Nanobody variants against pyruvoyl-dependent arginine decarboxylase

A leucine on one strand of pyruvoyl-dependent arginine decarboxylase from Methanobacteriales offers its backbone for hydrogen bonding. The starting nanobody lays its CDR3 loop along that strand, while CDR2 meets a nearby helix. All structures and binding outcomes here come from computation, and none is measured.

Target sequence: MKVAITSGSSEGPTRLNAFDNALLEAGIGDVNLIKVSSILPHGTKIVELPPLEPGSMVNCVLSYKISDTPGDLISAAIAAATSDEFGCVVENSAVNRKPEDVREKAISMVRYMMSVRGLEINELIVEETNHVVEECGAAVSALIYLD

Starting nanobody: EVQLLESGGGLVQPGGSLRLSCAASGFTFSKYAMSWVRQAPGKGPEWVSGISGRGGSTYYADSVQGRFTISRDNSKNTLYLQMNSLRAEDTAVYYCARSERNALLVYGRGSNFVSRGQGTLVTVSS

Predicted starting complex, target first:
């Protein structure tokens, strides 16, 4: 399995438009996202996000936050951990929390999931994006399954 | 074209210090998490340290925690690794590595992916 991790943030005239604009910045705005839970198959490799065919059905783990309150700090994080067997991925998002804390929580969550499964972590990767809302904003981070 | 150029390696006695630098070009440096990876002779790559794009989060392998400090200067497009209390087992070629966007490698015991430089050799020997 190949996966890509990406993120984006943006403003828009409505909550839906802000979200769509954030997905476009992340390079995943022109596909249909299908949310899956939390498991990375054996042998998963993280690769650069390629151009995606418009309208394709794409499985993902999605972290996002939308706010129409000016001044809100929104953040969205994805943490992924691999092993010699299989791996885990989690999302965490927040309003008005330090981005460092949003990252650390995502890391803590995925470490716990690997520990419960008795999986020894080979790599742990976190992606986080944050945005201070001007009028109506969105932040997204995602892990995209490419196979 | 992404370019990463490591420097600052050399021969040092146990207990000594070195500061590695990595000059980055060909991309918006502040948008990318960066890491240091090392490879000892005859061994696989070992992740050493990682830093977020804006420098707010830093992470270290257990083997270097408390002795090494990762930092970056986004105005100079430069990544640093301050290495103190060096030991013989720190002998390796050290590579600067760029992750995808702000994806930060927090822990790794295998090979890293994405762009890396050609490396700088650190030898710790009495």
């Amino acid at each position: 399995m190949k996966v890509a991790i990406t993120s984006g943030s943006s403003e828009g005239p409505t909550r839906l438009n802000a979200f769509d604009n954030a997905l476009l910045e992340a390079g995943i705005g022109d596909v249909n996202l299908i949310k899956v839970s939390s498991i990375l198959p054996h042998g998963t490799k993280i690769v650069e996000l390629p151009p995606l065919e418009p309208g394709s059905m794409v499985n993902c783990v999605l972290s996002y936050k939308i706010s129409d309150t000016p001044g809100d700090l929104i953040s969205a994080a994805i943490a992924a951990a691999t092993s010699d067997e299989f791996g885990c991925v989690v999302e965490n998002s927040a309003v008005n929390r330090k981005p460092e804390d949003v990252r650390e929580k995502a890391i803590s969550m995925v470490r716990y999931m690997m520990s419960v499964r008795g999986l020894e972590i080979n790599e742990l990767i976190v992606e986080e994006t944050n945005h201070v809302v001007e009028e109506c904003g969105a932040a997204v981070s995602a892990l995209i399954y490419l196979d | 074209e992404v370019q990463l150029l490591e420097s600052g390696g050399g021969l040092v006695q146990p207990g000594g210090s070195l500061r590695l630098s990595c000059a980055a070009s060909g991309f918006t440096f502040s948008k990318y998490a960066m890491s240091w990876v090392r490879q000892a002779p005859g061994k696989g790559p070992e992740w050493v340290s990682g830093i977020s794009g804006r420098g707010g989060s830093t992470y270290y392998a257990d083997s270097v925690q408390g002795r090494f400090t990762i930092s970056r200067d986004n105005s100079k497009n430069t990544l640093y690794l301050q290495m103190n209390s060096l030991r013989a087992e720190d002998t390796a070629v050290y590579y600067c590595a760029r992750s995808e966007r702000n994806a930060l490698l927090v822990y790794g015991r295998g090979s890293n992916f994405v762009s890396r430089g050609q490396g700088t050799l650190v030898t710790v020997s009495s």

Numbering runs sequentially along each chain, without an antibody scheme. Each mutant is made from, and compared with, the best design so far.

1. Q: What does Y to K at position 59 do? In the binder's CDR2, Y59 hydrogen-bonds to target E104 and rests against both E104 and I107 on the helix.

A: The mutant is predicted to bind worse, so Y59 stays. No reliable pose emerges. Lysine might seem a good partner for glutamate, but it probably cannot replace the ring's broad packing surface.

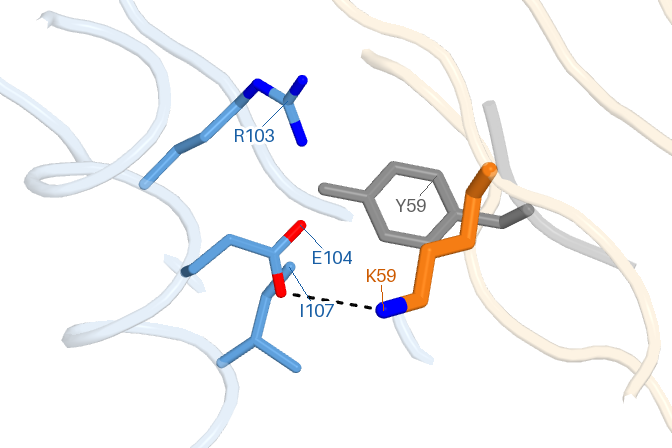
Y to K at position 59, with the old side chain in gray, the new one in orange and target R103, E104 and I107 in blue. Only one of the repeated predictions is pictured each time, with dashes for its possible hydrogen bonds; the description keeps to bonds found in a majority of the models.

2. Q: How does V to G at position 106 fare? Binder V106 nestles against target I107, L124 and V126, and its backbone pairs with that of L124.

A: Computed binding goes down, and V106 is kept. The model cannot place this mutant with confidence. Glycine likely leaves a hydrophobic patch uncovered and loosens the paired stretch of CDR3.

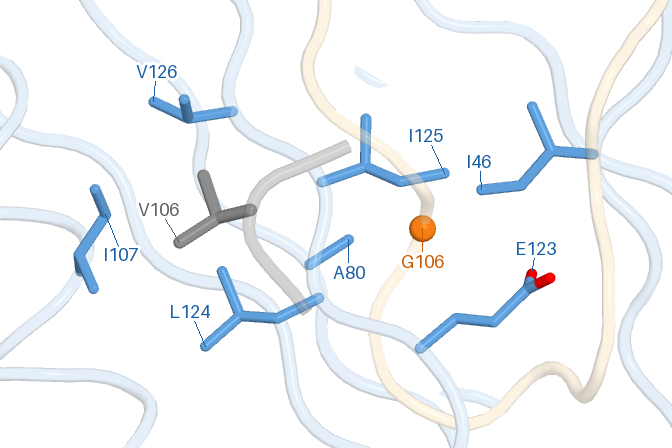
V to G at position 106, overlaid on the earlier design's pose near target I107, L124 and V126.

3. Q: What about S to N at position 52 together with A to Y at position 103? Binder S52 has no lasting contact with the target, while A103 hydrogen-bonds through its backbone to target E127.

A: The pair is disfavored by the calculation, and neither replacement is kept. The pose is uncertain. Either larger side chain could crowd the interface, and their effects cannot be separated.

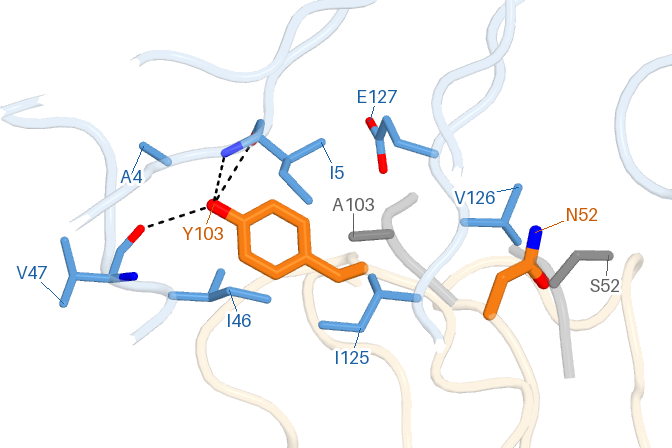
S to N at position 52 and A to Y at position 103, with target residues including I46, V47, V126 and E127.

4. Q: What follows from R to A at position 109? Binder R109 forms salt bridges with target D84 and E120, lies against E120 and N122, and hydrogen-bonds to N122, including backbone to backbone.

A: Predicted binding is about the same, and R109 stays. Alanine only grazes target E123. The lost salt bridges may be worth little here, as is common for charges exposed to water.

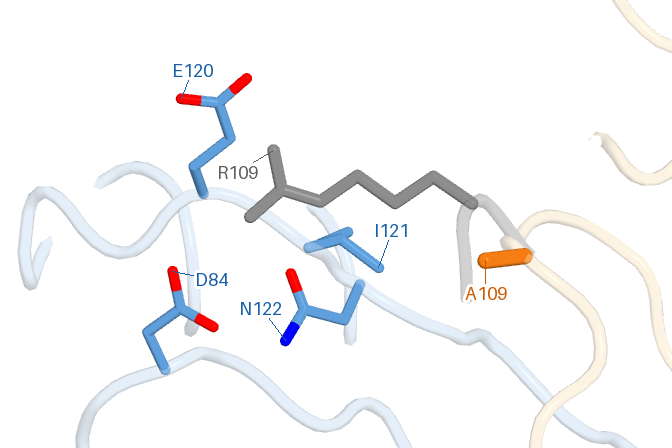
R to A at position 109, beside target D84, E120, I121 and N122.

5. Q: What happens with S to K at position 57? This CDR2 serine hydrogen-bonds to target R103.

A: The modelled interaction gets weaker, so serine remains. There is no dependable pose to inspect, but a long, positive side chain may be both crowded and repelled beside the target's arginine.

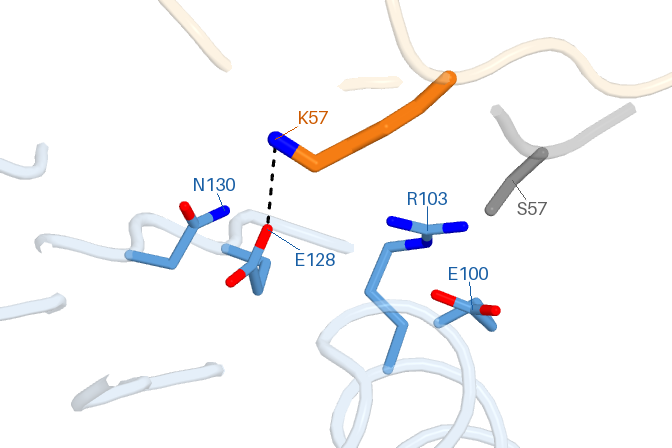
S to K at position 57, with target E100, R103, E128 and N130.

6. Q: What is the effect of E to P at position 100? Binder E100 touches target E48 and hydrogen-bonds to its backbone, which puts their negative charges close together.

A: This replacement is predicted to boost binding, and the mutant becomes the best design so far. P100 sits against target V47 and E48. Relief from charge repulsion probably outweighs the lost hydrogen bond, and proline may also steady the base of CDR3.

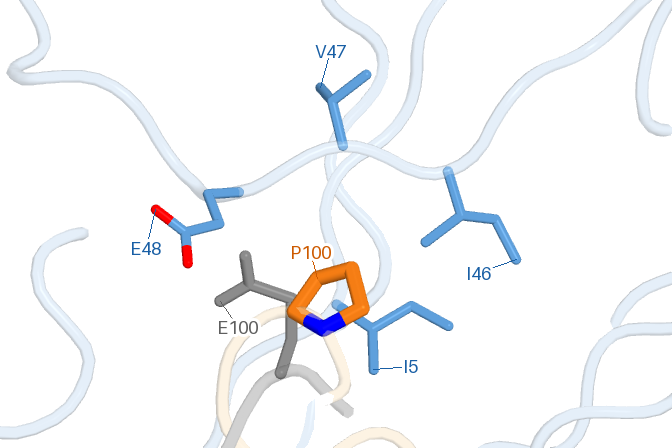
E to P at position 100, near target I46, V47 and E48.

7. Q: How do L to H at position 104 and N to D at position 112 work together? Binder L104 pairs its backbone with target V126. Binder N112 lies against target E123 and hydrogen-bonds to it through backbone and side chain.

A: Computed binding goes down sharply, and both replacements are dropped. No trustworthy pose is found. Aspartate could repel E123, and histidine may be too polar beside V126, but neither is tested alone.

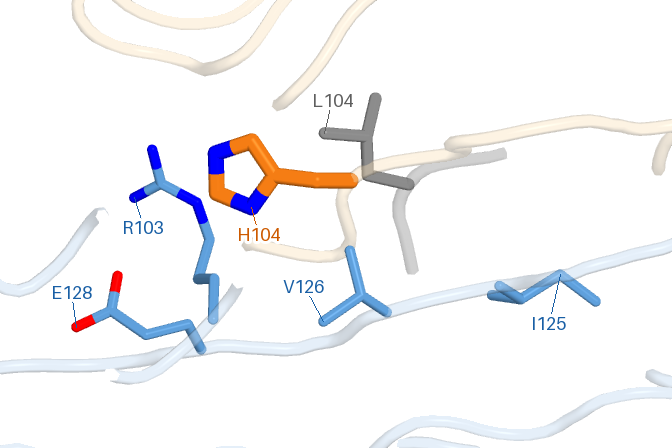
L to H at position 104, with target R103, I125, V126 and E128.

8. Q: What comes of R to G at position 101 plus L to Y at position 105? Binder R101 touches target T6 and hydrogen-bonds to the backbone of E25. Binder L105 lies across target E123 and I125.

A: The mutant is predicted to bind far better, and both replacements carry forward. Y105 covers the same residues as leucine did, while G101 just brushes target E48. Elsewhere, binder Y32 now meets and hydrogen-bonds to E48, binder Y59 gains a hydrogen bond to target R103, and binder A103 loses its bond to target E127. Glycine may let the loops resettle while tyrosine covers the strand more broadly, though the credit cannot be divided.

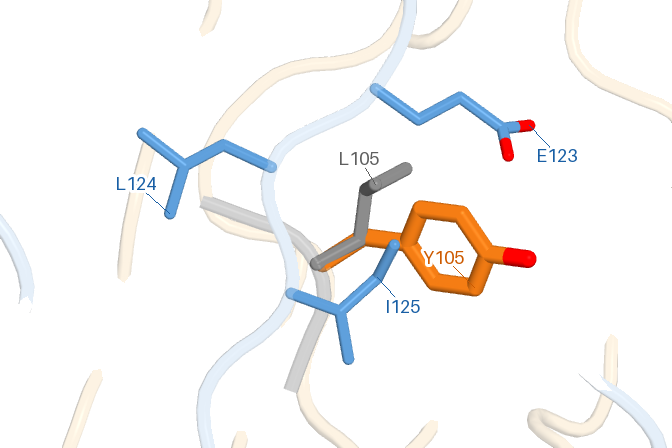
L to Y at position 105, next to target E123, L124 and I125.

9. Q: What does R to H at position 109 do? In the best design so far, R109 rests on target E120 and forms a salt bridge with it, while keeping its hydrogen bonds to target N122.

A: The calculation disfavors histidine, so arginine stays. H109 retains only packing against N122. The lost polar contacts may matter, although alanine does without them in the earlier background.

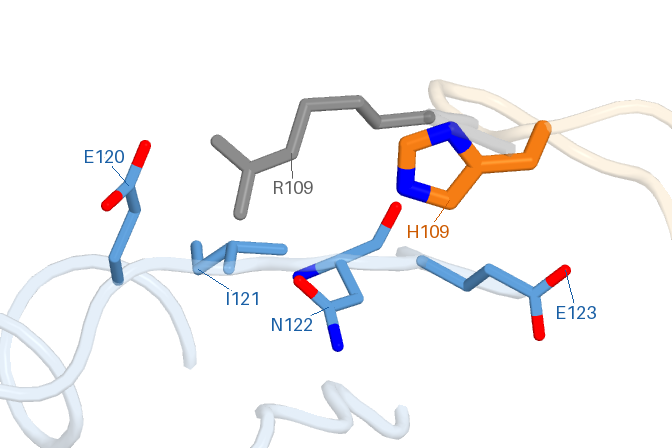
R to H at position 109, with target E120, I121, N122 and E123.

10. Q: And R to V at position 109? The replaced arginine is the same one, engaging target E120 and N122.

A: Valine is predicted to diminish binding and is not kept. It makes only glancing contact with target N122 and E123, while the backbone of binder S111 gains a hydrogen bond to E123. That small rearrangement apparently does not make up for what is lost.

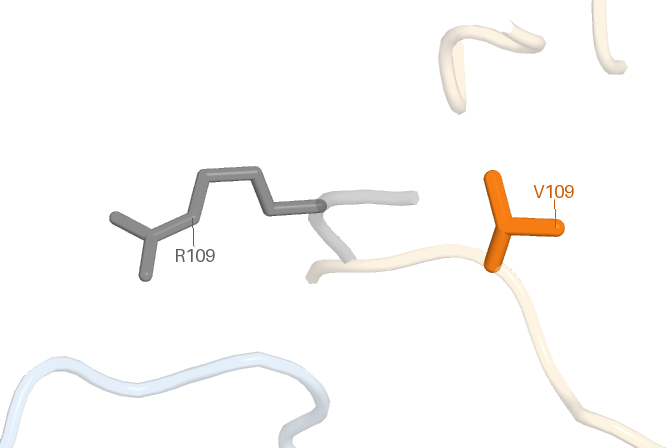
R to V at position 109, with the old binder overlaid on the new pose and no target residue near enough to draw.

11. Q: How does Y to N at position 59 compare? Binder Y59 now hydrogen-bonds to target R103 and E104 and leans on E104 and I107.

A: The modelled interaction weakens, and tyrosine is retained. N59 scarcely reaches R103, although binder A103 picks up contact with target I125. Taken with the lysine mutant, this suggests that the helix suits tyrosine's combination of reach, flat ring and hydroxyl.

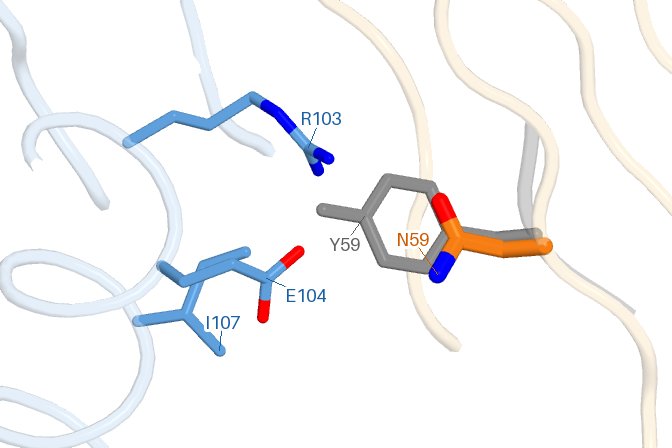
Y to N at position 59, facing target R103, E104 and I107.

12. Q: What about L to I at position 104? Binder L104 packs against target V126, and their backbones are hydrogen-bonded.

A: Computed binding is essentially unchanged, so leucine stays. I104 keeps the backbone bond but loses the packing, and binder A103 gains contact with target I125. Backbone pairing may count for more here than the exact shape of the hydrophobic side chain.

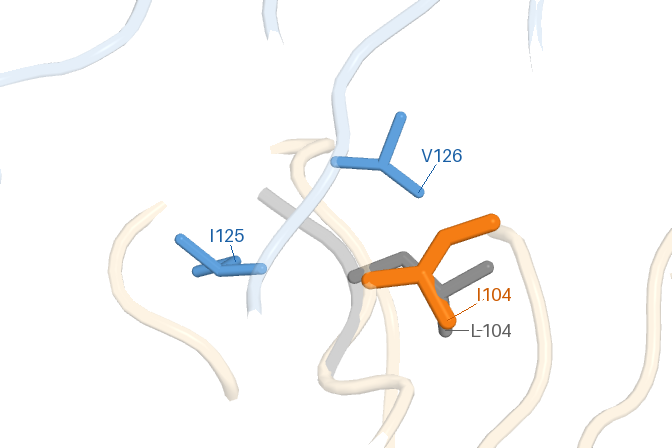
L to I at position 104, beside target I125 and V126.

13. Q: What happens with Y to V at position 32? In CDR1, Y32 lies against target E48 and hydrogen-bonds to it.

A: This mutant is predicted to bind far worse and is set aside. V32 has no persistent target contact, and binder Y59 loses its hydrogen bond to target R103. Valine is short and has no hydroxyl, so the likely cause is a lost anchor at E48 that also helps seat the rest of the binder.

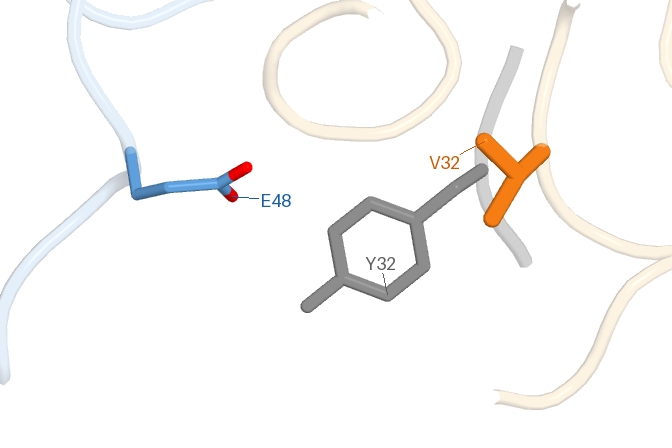
Y to V at position 32, with target E48.

14. Q: Where does R to W at position 109 lead? Binder R109 still has its salt bridge to target E120 and its hydrogen bonds to N122.

A: The modelled interaction holds about level, and arginine remains. W109 rests against N122, while binder Y105 and the backbones of G110 and S111 gain hydrogen bonds to target E123. These may offset the lost contacts more fully than anything histidine or valine brings.

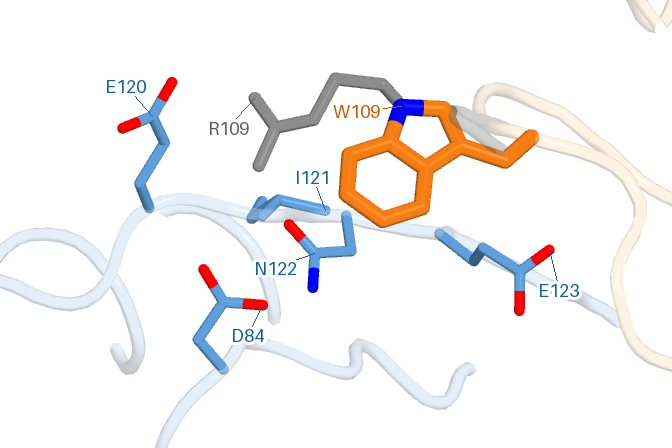
R to W at position 109, among target D84, E120, N122 and E123.

15. Q: What does G to S at position 108 do? Binder G108 makes only light contact with target N122 and E123.

A: Computed binding goes up, and the serine is kept. S108 skims the same residues, so the contacts do not explain the gain. One possibility is that serine restrains a loop that glycine leaves flexible.

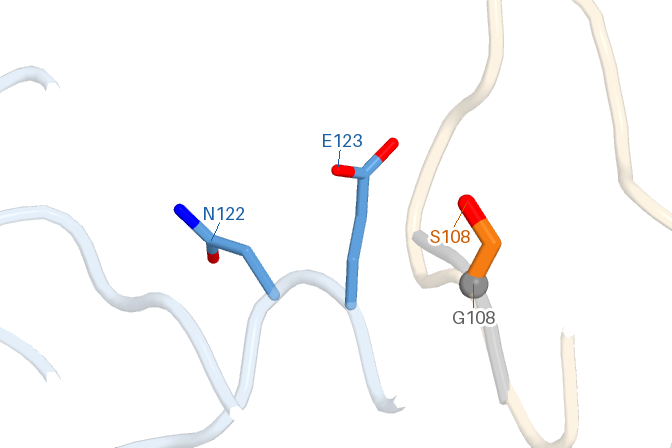
G to S at position 108, near target N122 and E123.

The best design overall combines E to P at position 100, R to G at position 101, L to Y at position 105 and G to S at position 108. It is predicted to bind far better than the start, and its interface is modelled with confidence.

Final nanobody: EVQLLESGGGLVQPGGSLRLSCAASGFTFSKYAMSWVRQAPGKGPEWVSGISGRGGSTYYADSVQGRFTISRDNSKNTLYLQMNSLRAEDTAVYYCARSPGNALYVYSRGSNFVSRGQGTLVTVSS

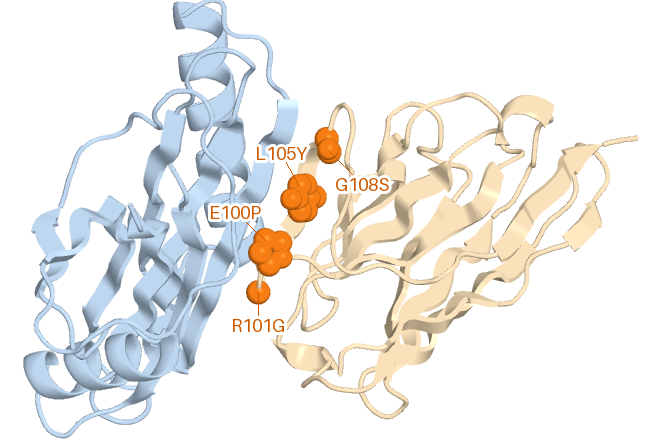
The whole final complex, with the target in pale blue, the binder in pale orange and side chains that differ from the start as orange spheres.

So what does this target want from a binder? The predictions favor a CDR3 that pairs with the target strand from N122 to V126, using the backbones of binder positions 104, 106, 107 and 109. Along it, they favor valine at 106 against the hydrophobic patch and accept leucine or isoleucine at 104. Tyrosine at 105 is favored together with glycine at 101, and serine is preferred to glycine at 108. Position 109 follows no simple rule: its salt bridges look dispensable with alanine or tryptophan, yet histidine and valine are disfavored.

Around target E48, the calculations favor tyrosine at binder position 32 and an uncharged proline at 100, with binder R98 supplying a salt bridge in the final model. At the target helix, they favor a small serine at binder position 57 and tyrosine at 59. They argue against an acidic side chain beside target E48, lysine at either of those CDR2 positions, and trimming back binder Y32, Y59 or V106.